# Changing a nanobody against a carrier domain-containing protein

The target is a carrier domain-containing protein from Pseudomonadota.

Target sequence: MEIHEEVLSLLDEVLCLDGRALSFDADTPLLGSLTELDSMAVIAVIQEIETRFGIEVPDDEVDGSSFATVGTVVDFVRRLSHA

Starting nanobody, numbered sequentially along the chain: QVQLQESGGGLVQPGSSLRLSCAASGFISKRGNLHWVRQAPGKGPEWVSIIILLLGETNYATSVKGRFSISRDNPSKTLYLQMNSLRPEDSAVYYCARGSKYYGRSYSDVDNLDYRGQGTQVTVSS

All structures and outcomes here are computed predictions rather than measurements, and real binding may differ.

## Trial 1: E57S

Binder E57, in CDR2, becomes serine. The glutamate lies near the like charge of target D38, but it also rests against target S39 and hydrogen bonds to its side chain and backbone.

Predicted affinity decreases, and the starting design remains the running best. The variant cannot be placed reliably on the target. The bonds to S39 probably outweigh any repulsion, and serine may be too short to keep them.

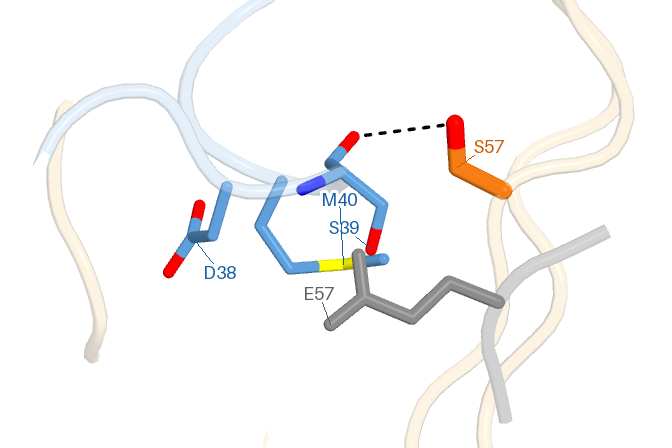
E57S beside target D38, S39 and M40, with the old side chain gray, the new one orange and target residues blue. Here and below, any dashes link polar atoms that lie close in one sampled model; the description keeps to bonds found in a majority of the models.

## Trial 2: I52M and Y103P

Binder I52, in CDR2, lies against target S39 and M40. Binder Y103, in CDR3, only grazes target M40, A44 and Q47.

This variant is a better predicted binder and becomes the running best. M52 keeps the same partners, P103 settles against M40, and the pose shifts. Binder K30, L55 and Y102 gain contacts with target D59, D38 and I43, respectively, while salt bridges to target E50 and D38 disappear. A closer fit may compensate for those losses, though neither change can be credited alone.

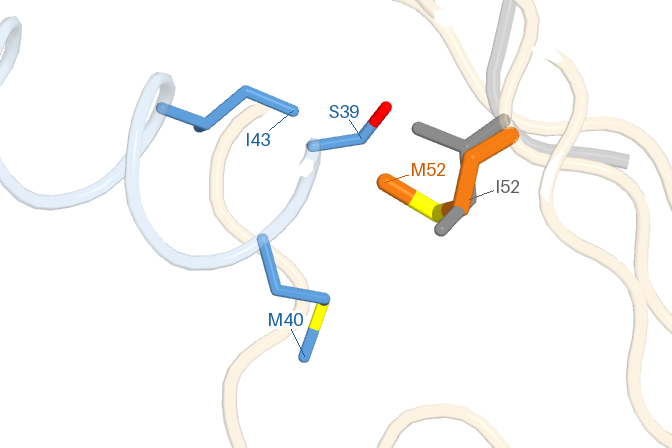
I52M with target S39, M40 and I43.

## Trial 3: L54I

Binder L54, in CDR2, contacts target S39, V42 and V62. Isoleucine keeps its size but branches nearer the backbone.

Predicted affinity is about the same, so the running best stands. I54 adds target I43, and binder R31 regains its salt bridge to target E50, but binder L55 loses a backbone hydrogen bond to target S39. These effects may cancel.

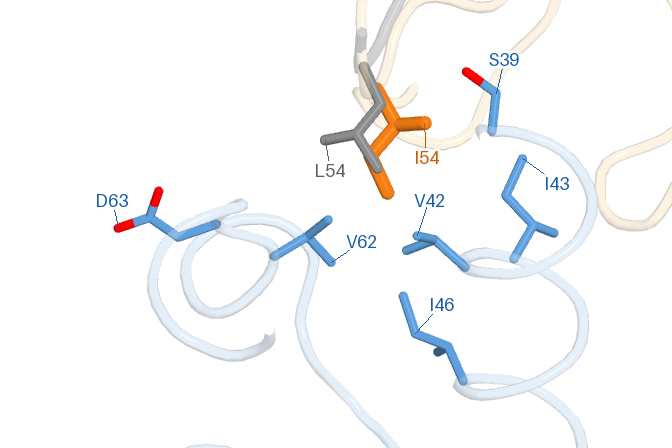
L54I among target S39, V42, I43 and V62.

## Trial 4: L54I and Y102I

The same CDR2 change is paired with one in CDR3, where binder Y102 leans on target I43 and Q47 and hydrogen bonds to target E50.

Predicted affinity increases, and both changes are carried forward. I54 again reaches I43, while I102 makes no lasting target contact. Binder K30 gains target V62, and binder R31 leaves target I46 and switches its salt bridge from target D59 to E50. Since L54I alone is neutral, Y102I appears to supply the gain in this background, although the contacts do not show how.

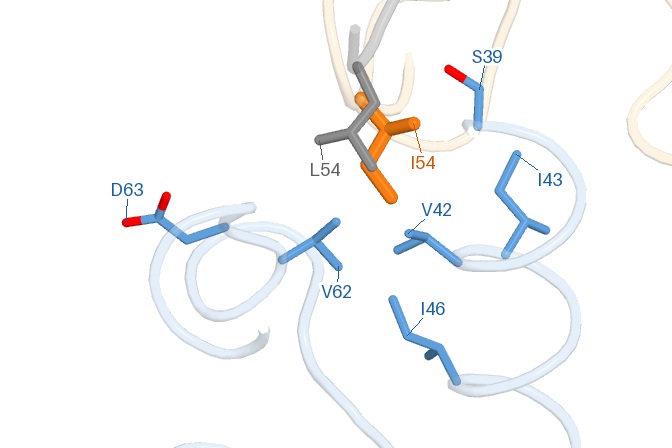
L54I near target V42, I43, I46 and V62.

## Trial 5: M52F and I54Y

Two CDR2 residues become aromatic. Binder M52 touches target S39 and M40, and binder I54 touches target S39, V42, I43 and V62.

The result is a poorer predicted binder and is set aside. F52 keeps the same partners. Y54 gives up I43, reaches target L31 and hydrogen bonds to the backbone of target V62 and D63. One ring may fit awkwardly despite the added bonds, but this trial cannot say which.

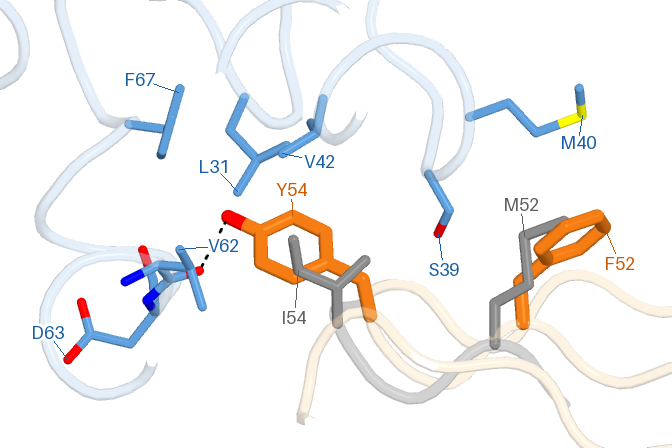
I54Y and M52F with target L31, S39, M40, V42, V62 and D63.

## Trial 6: I54T, E57Y and P103F

Binder I54 sits among target V42, I43 and V62, binder E57 hydrogen bonds to target S39, and binder P103 now only brushes target M40.

Predicted affinity decreases sharply, and the running best is unchanged. No dependable pose emerges. Threonine brings a hydroxyl to a nonpolar patch, tyrosine cannot copy a carboxylate's bonding, and losing proline frees the loop backbone. Any of these could contribute.

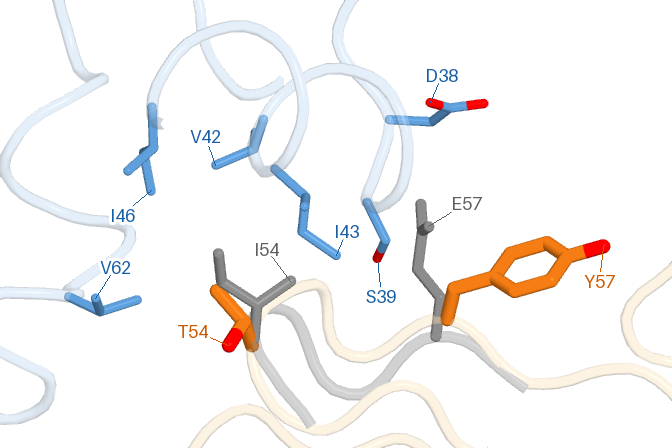
I54T and E57Y laid onto the earlier design's pose, with target D38, S39, V42, I43 and V62.

## Trial 7: M52F

Binder M52, against target S39 and M40, now changes to phenylalanine alone.

This gives a better predicted binder and a new running best. The partners are unchanged, so the ring may simply cover them better in this setting. The result also points to I54Y as the harmful change in trial 5.

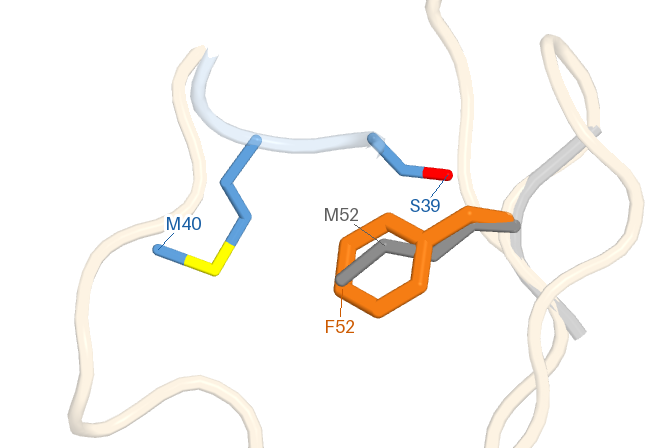
M52F beside target S39 and M40.

## Trial 8: S29Y, F52H and I54V

Binder S29, in CDR1, hydrogen bonds to target D59. Binder F52 covers target S39 and M40, and binder I54 occupies the patch around target V42 and V62.

The variant is a far poorer predicted binder, and none of its changes is kept. Its placement is too uncertain to read contacts. Bulk at 29, polarity at 52 and shorter reach at 54 are all plausible causes.

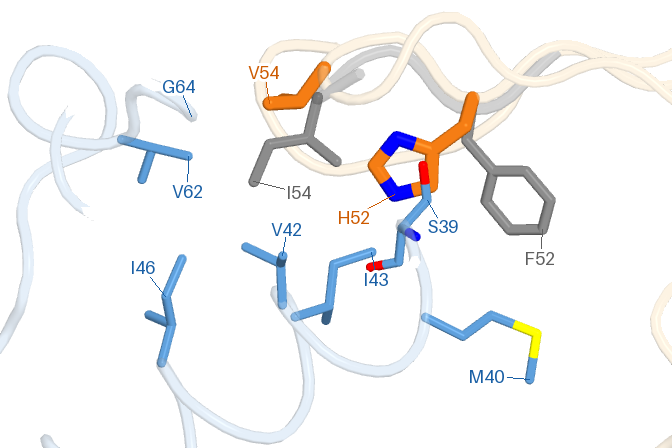
I54V and F52H laid onto the earlier design's pose, with target S39, M40, V42, I43 and V62.

## Trial 9: K101L

Binder K101, in CDR3, makes only glancing contact with target I43.

Predicted affinity is essentially unchanged, and the running best keeps lysine. L101 does rest against I43, a sensible nonpolar pairing, but that contact alone seems to add little.

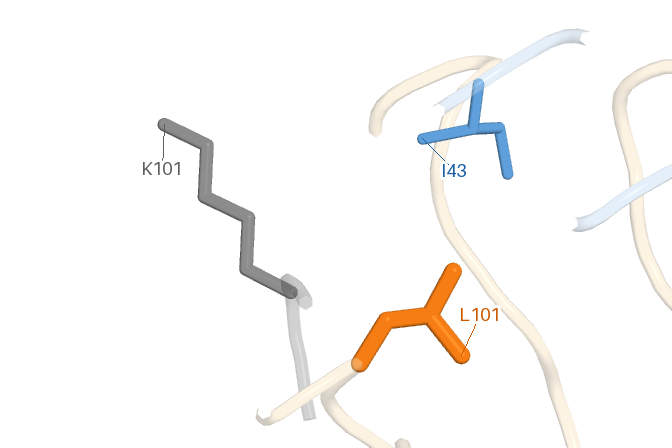
K101L beside target I43, with the old binder laid onto the new pose.

## Trial 10: N33G

Binder N33, in CDR1, has no consistent contact with the target.

With glycine there, predicted affinity decreases, so the change is dropped. G33 has no consistent partner either, leaving the result unexplained by contacts. An effect on loop shape or flexibility is possible.

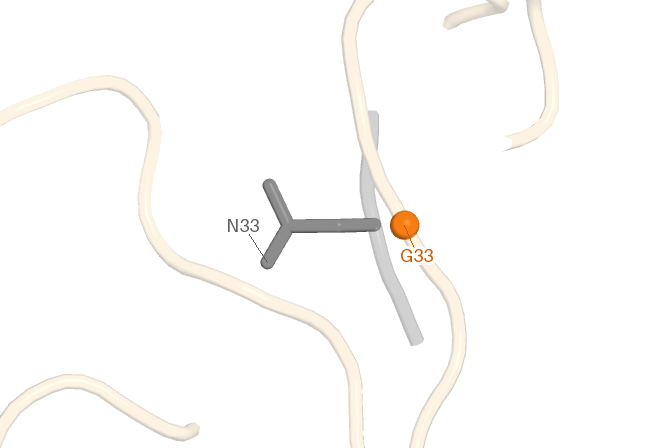
N33G, with no target residue close enough to be drawn.

## Trial 11: S29D, K30G and I54V

Binder S29 and the backbone of binder K30 both hydrogen bond to target D59. K30 also lies along target D59 and V62, and binder I54 meets target S39, V42, I43 and V62.

Predicted affinity decreases greatly, and the running best stays. There is no trustworthy pose. Aspartate may repel D59, while glycine and valine offer less packing surface. I54V also appears in trial 8, but neither trial isolates it.

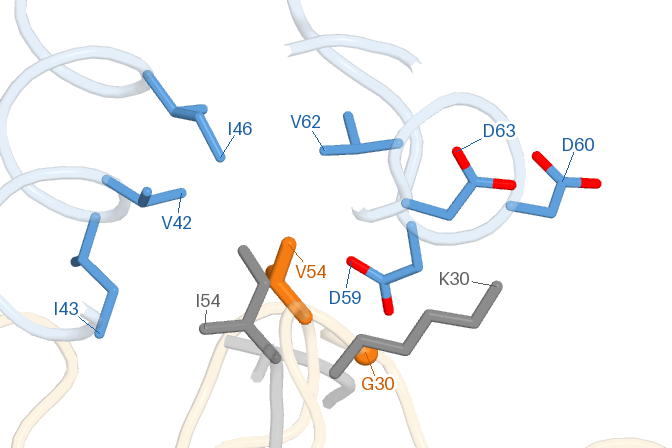
I54V and K30G with target V42, I43, D59 and V62.

## Trial 12: I54F

Binder I54, touching target S39, V42, I43 and V62, becomes phenylalanine.

This is a poorer predicted binder, so isoleucine stays. F54 keeps V42 and V62 but trades S39 and I43 for target L31 and D63. Together with I54Y, this suggests that the site suits a compact aliphatic side chain better than a broad ring.

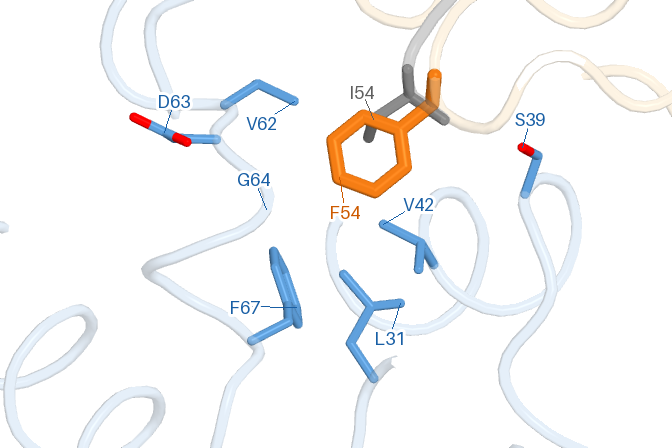
I54F among target L31, S39, V42, V62 and D63.

## Trial 13: R31A and K101N

Binder R31, in CDR1, forms a salt bridge with target E50, hydrogen bonds to the backbone of target V57 and rests on target V62. Binder K101 just skims target I43.

A large decrease in predicted affinity follows, and both changes are discarded. The binder finds no reliable placement. Losing arginine is the likelier cause, since alanine has neither its charge nor its reach, but K101N may contribute.

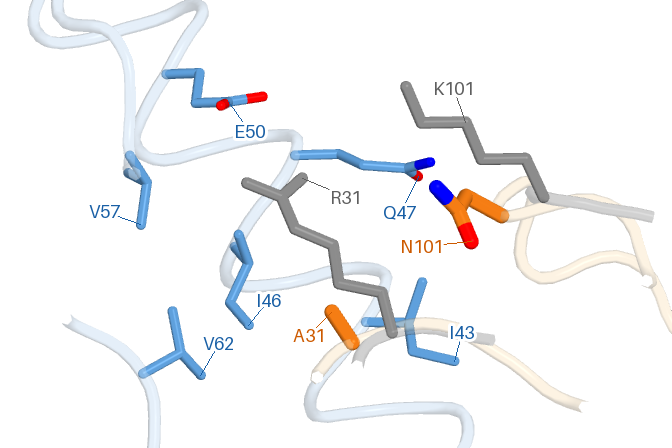
R31A and K101N with target I43, E50, V57 and V62.

## Trial 14: N33G, F52M and K101L

Each CDR receives a change. Binder N33 has no stable target partner, binder F52 covers target S39 and M40, and binder K101 grazes target I43.

Predicted affinity increases, making this the running best. G33 still lacks a partner, M52 touches only S39, and L101 spans M40 and I43. Binder K30 gains a hydrogen bond to the backbone of target V62, binder I54 trades target I43 for D63, and binder L55 meets target D38.

Separately, N33G is unfavorable, K101L is neutral, and F52M reverses an earlier gain. The changes therefore seem to depend on one another, perhaps because the loops settle differently as L101 takes over M40.

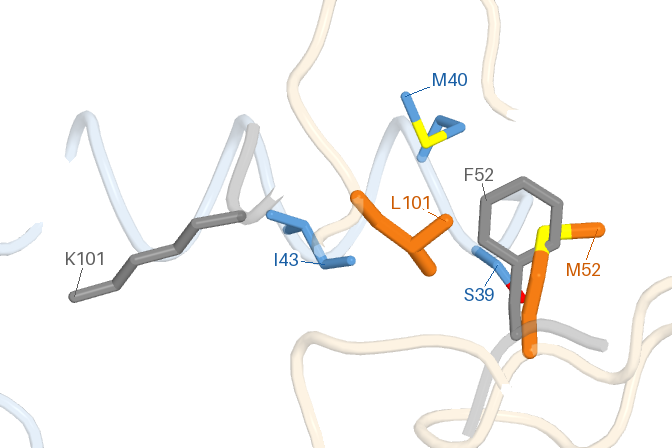
F52M and K101L with target S39, M40 and I43.

## Trial 15: L101P and P103K

In CDR3, binder L101 covers target M40 and I43, while binder P103 now lies against target I43, A44 and Q47.

The variant is a much poorer predicted binder and is not kept. P101 has no persistent contact, and K103 only brushes Q47. Other binder residues pick up M40 and I43, apparently without compensating. The loss probably reflects weaker nonpolar packing along this target helix, or a loop reshaped by moving its proline.

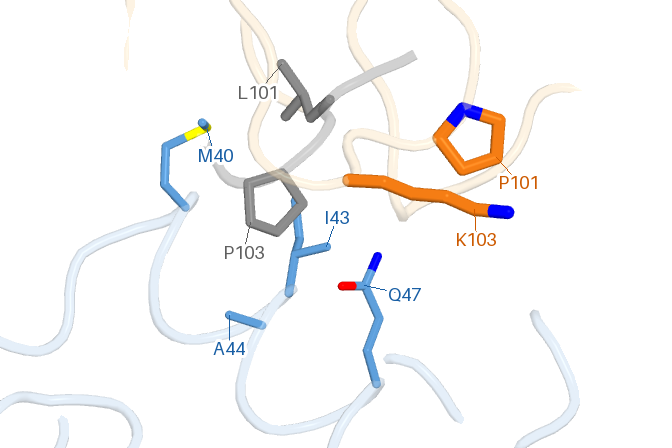
P103K and L101P with target M40, I43, A44 and Q47.

## Trial 16: S29N and K30R

Binder S29 hydrogen bonds to target D59. Binder K30 lies against target D59 and V62 and hydrogen bonds to both.

Predicted affinity holds roughly level, leaving the running best in place. N29 scarcely reaches D59, while R30 preserves the lysine's contacts and adds a hydrogen bond to the backbone of target D60. The new bond may offset the lost one.

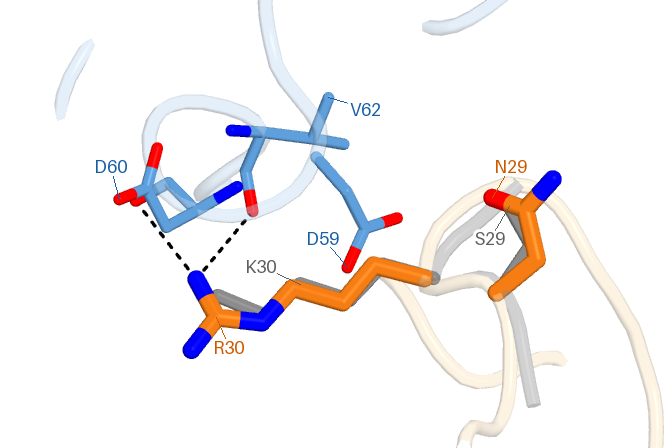
K30R and S29N with target D59, D60 and V62.

## Trial 17: F27M and L101F

Binder F27, in CDR1, rests against target D59, and binder L101 against target M40 and I43.

Predicted affinity decreases steeply, so neither change is carried forward. M27 loses steady contact, while F101 keeps both partners. Binder K30 loses its hydrogen bond to target V62, binder E57 no longer packs against target D38, and binder I54 moves from target D63 back to I43. Either change could have unsettled the wider interface.

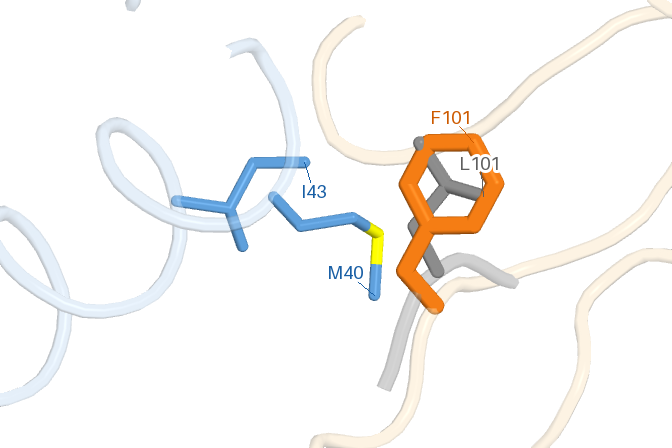
L101F beside target M40 and I43.

## The final design

The overall best comes from trial 14 and carries N33G, I52M, L54I, K101L, Y102I and Y103P. It is a far better predicted binder than the starting design, and its interface is modelled with confidence.

Final sequence: QVQLQESGGGLVQPGSSLRLSCAASGFISKRGGLHWVRQAPGKGPEWVSIIMLILGETNYATSVKGRFSISRDNPSKTLYLQMNSLRPEDSAVYYCARGSLIPGRSYSDVDNLDYRGQGTQVTVSS

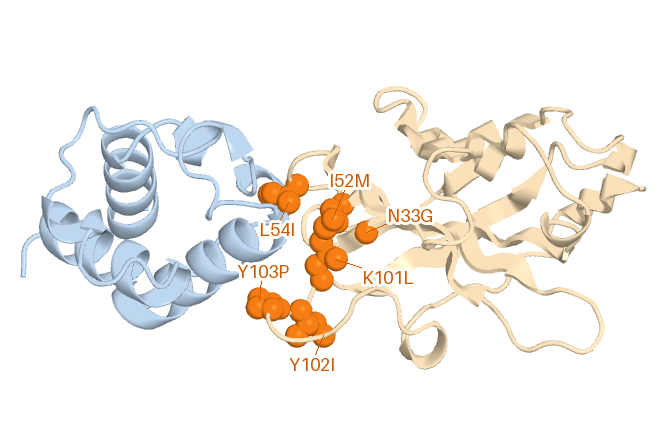
The whole final complex, with the target pale blue, the binder pale orange and side chains that differ from the start as orange spheres.

## What this target wants from a binder

In CDR1, the predictions favor positive charge and hydrogen bond donors facing the target's acidic surface. Binder R31 pairs with target E50, while binder F27, S29 and K30 gather around target D59. Asparagine at 29 with arginine at 30 is tolerated.

In CDR2, they favor isoleucine or leucine at binder 54 against target V42 and V62, alongside binder L55 on target L31 and binder E57 bonded to target S39. Binder 52 suits methionine or phenylalanine, depending on the other loops. In CDR3, they favor nonpolar L101 and P103 along the target helix from M40 to Q47, with leucine's benefit appearing only in combination.

The predictions argue against aromatic rings at binder 54 and serine at binder 57. Less directly, because the evidence comes from combined changes, they discourage stripping side chains from CDR1 contacts, placing polar residues at binder 52 or 54, and disrupting CDR3's nonpolar packing.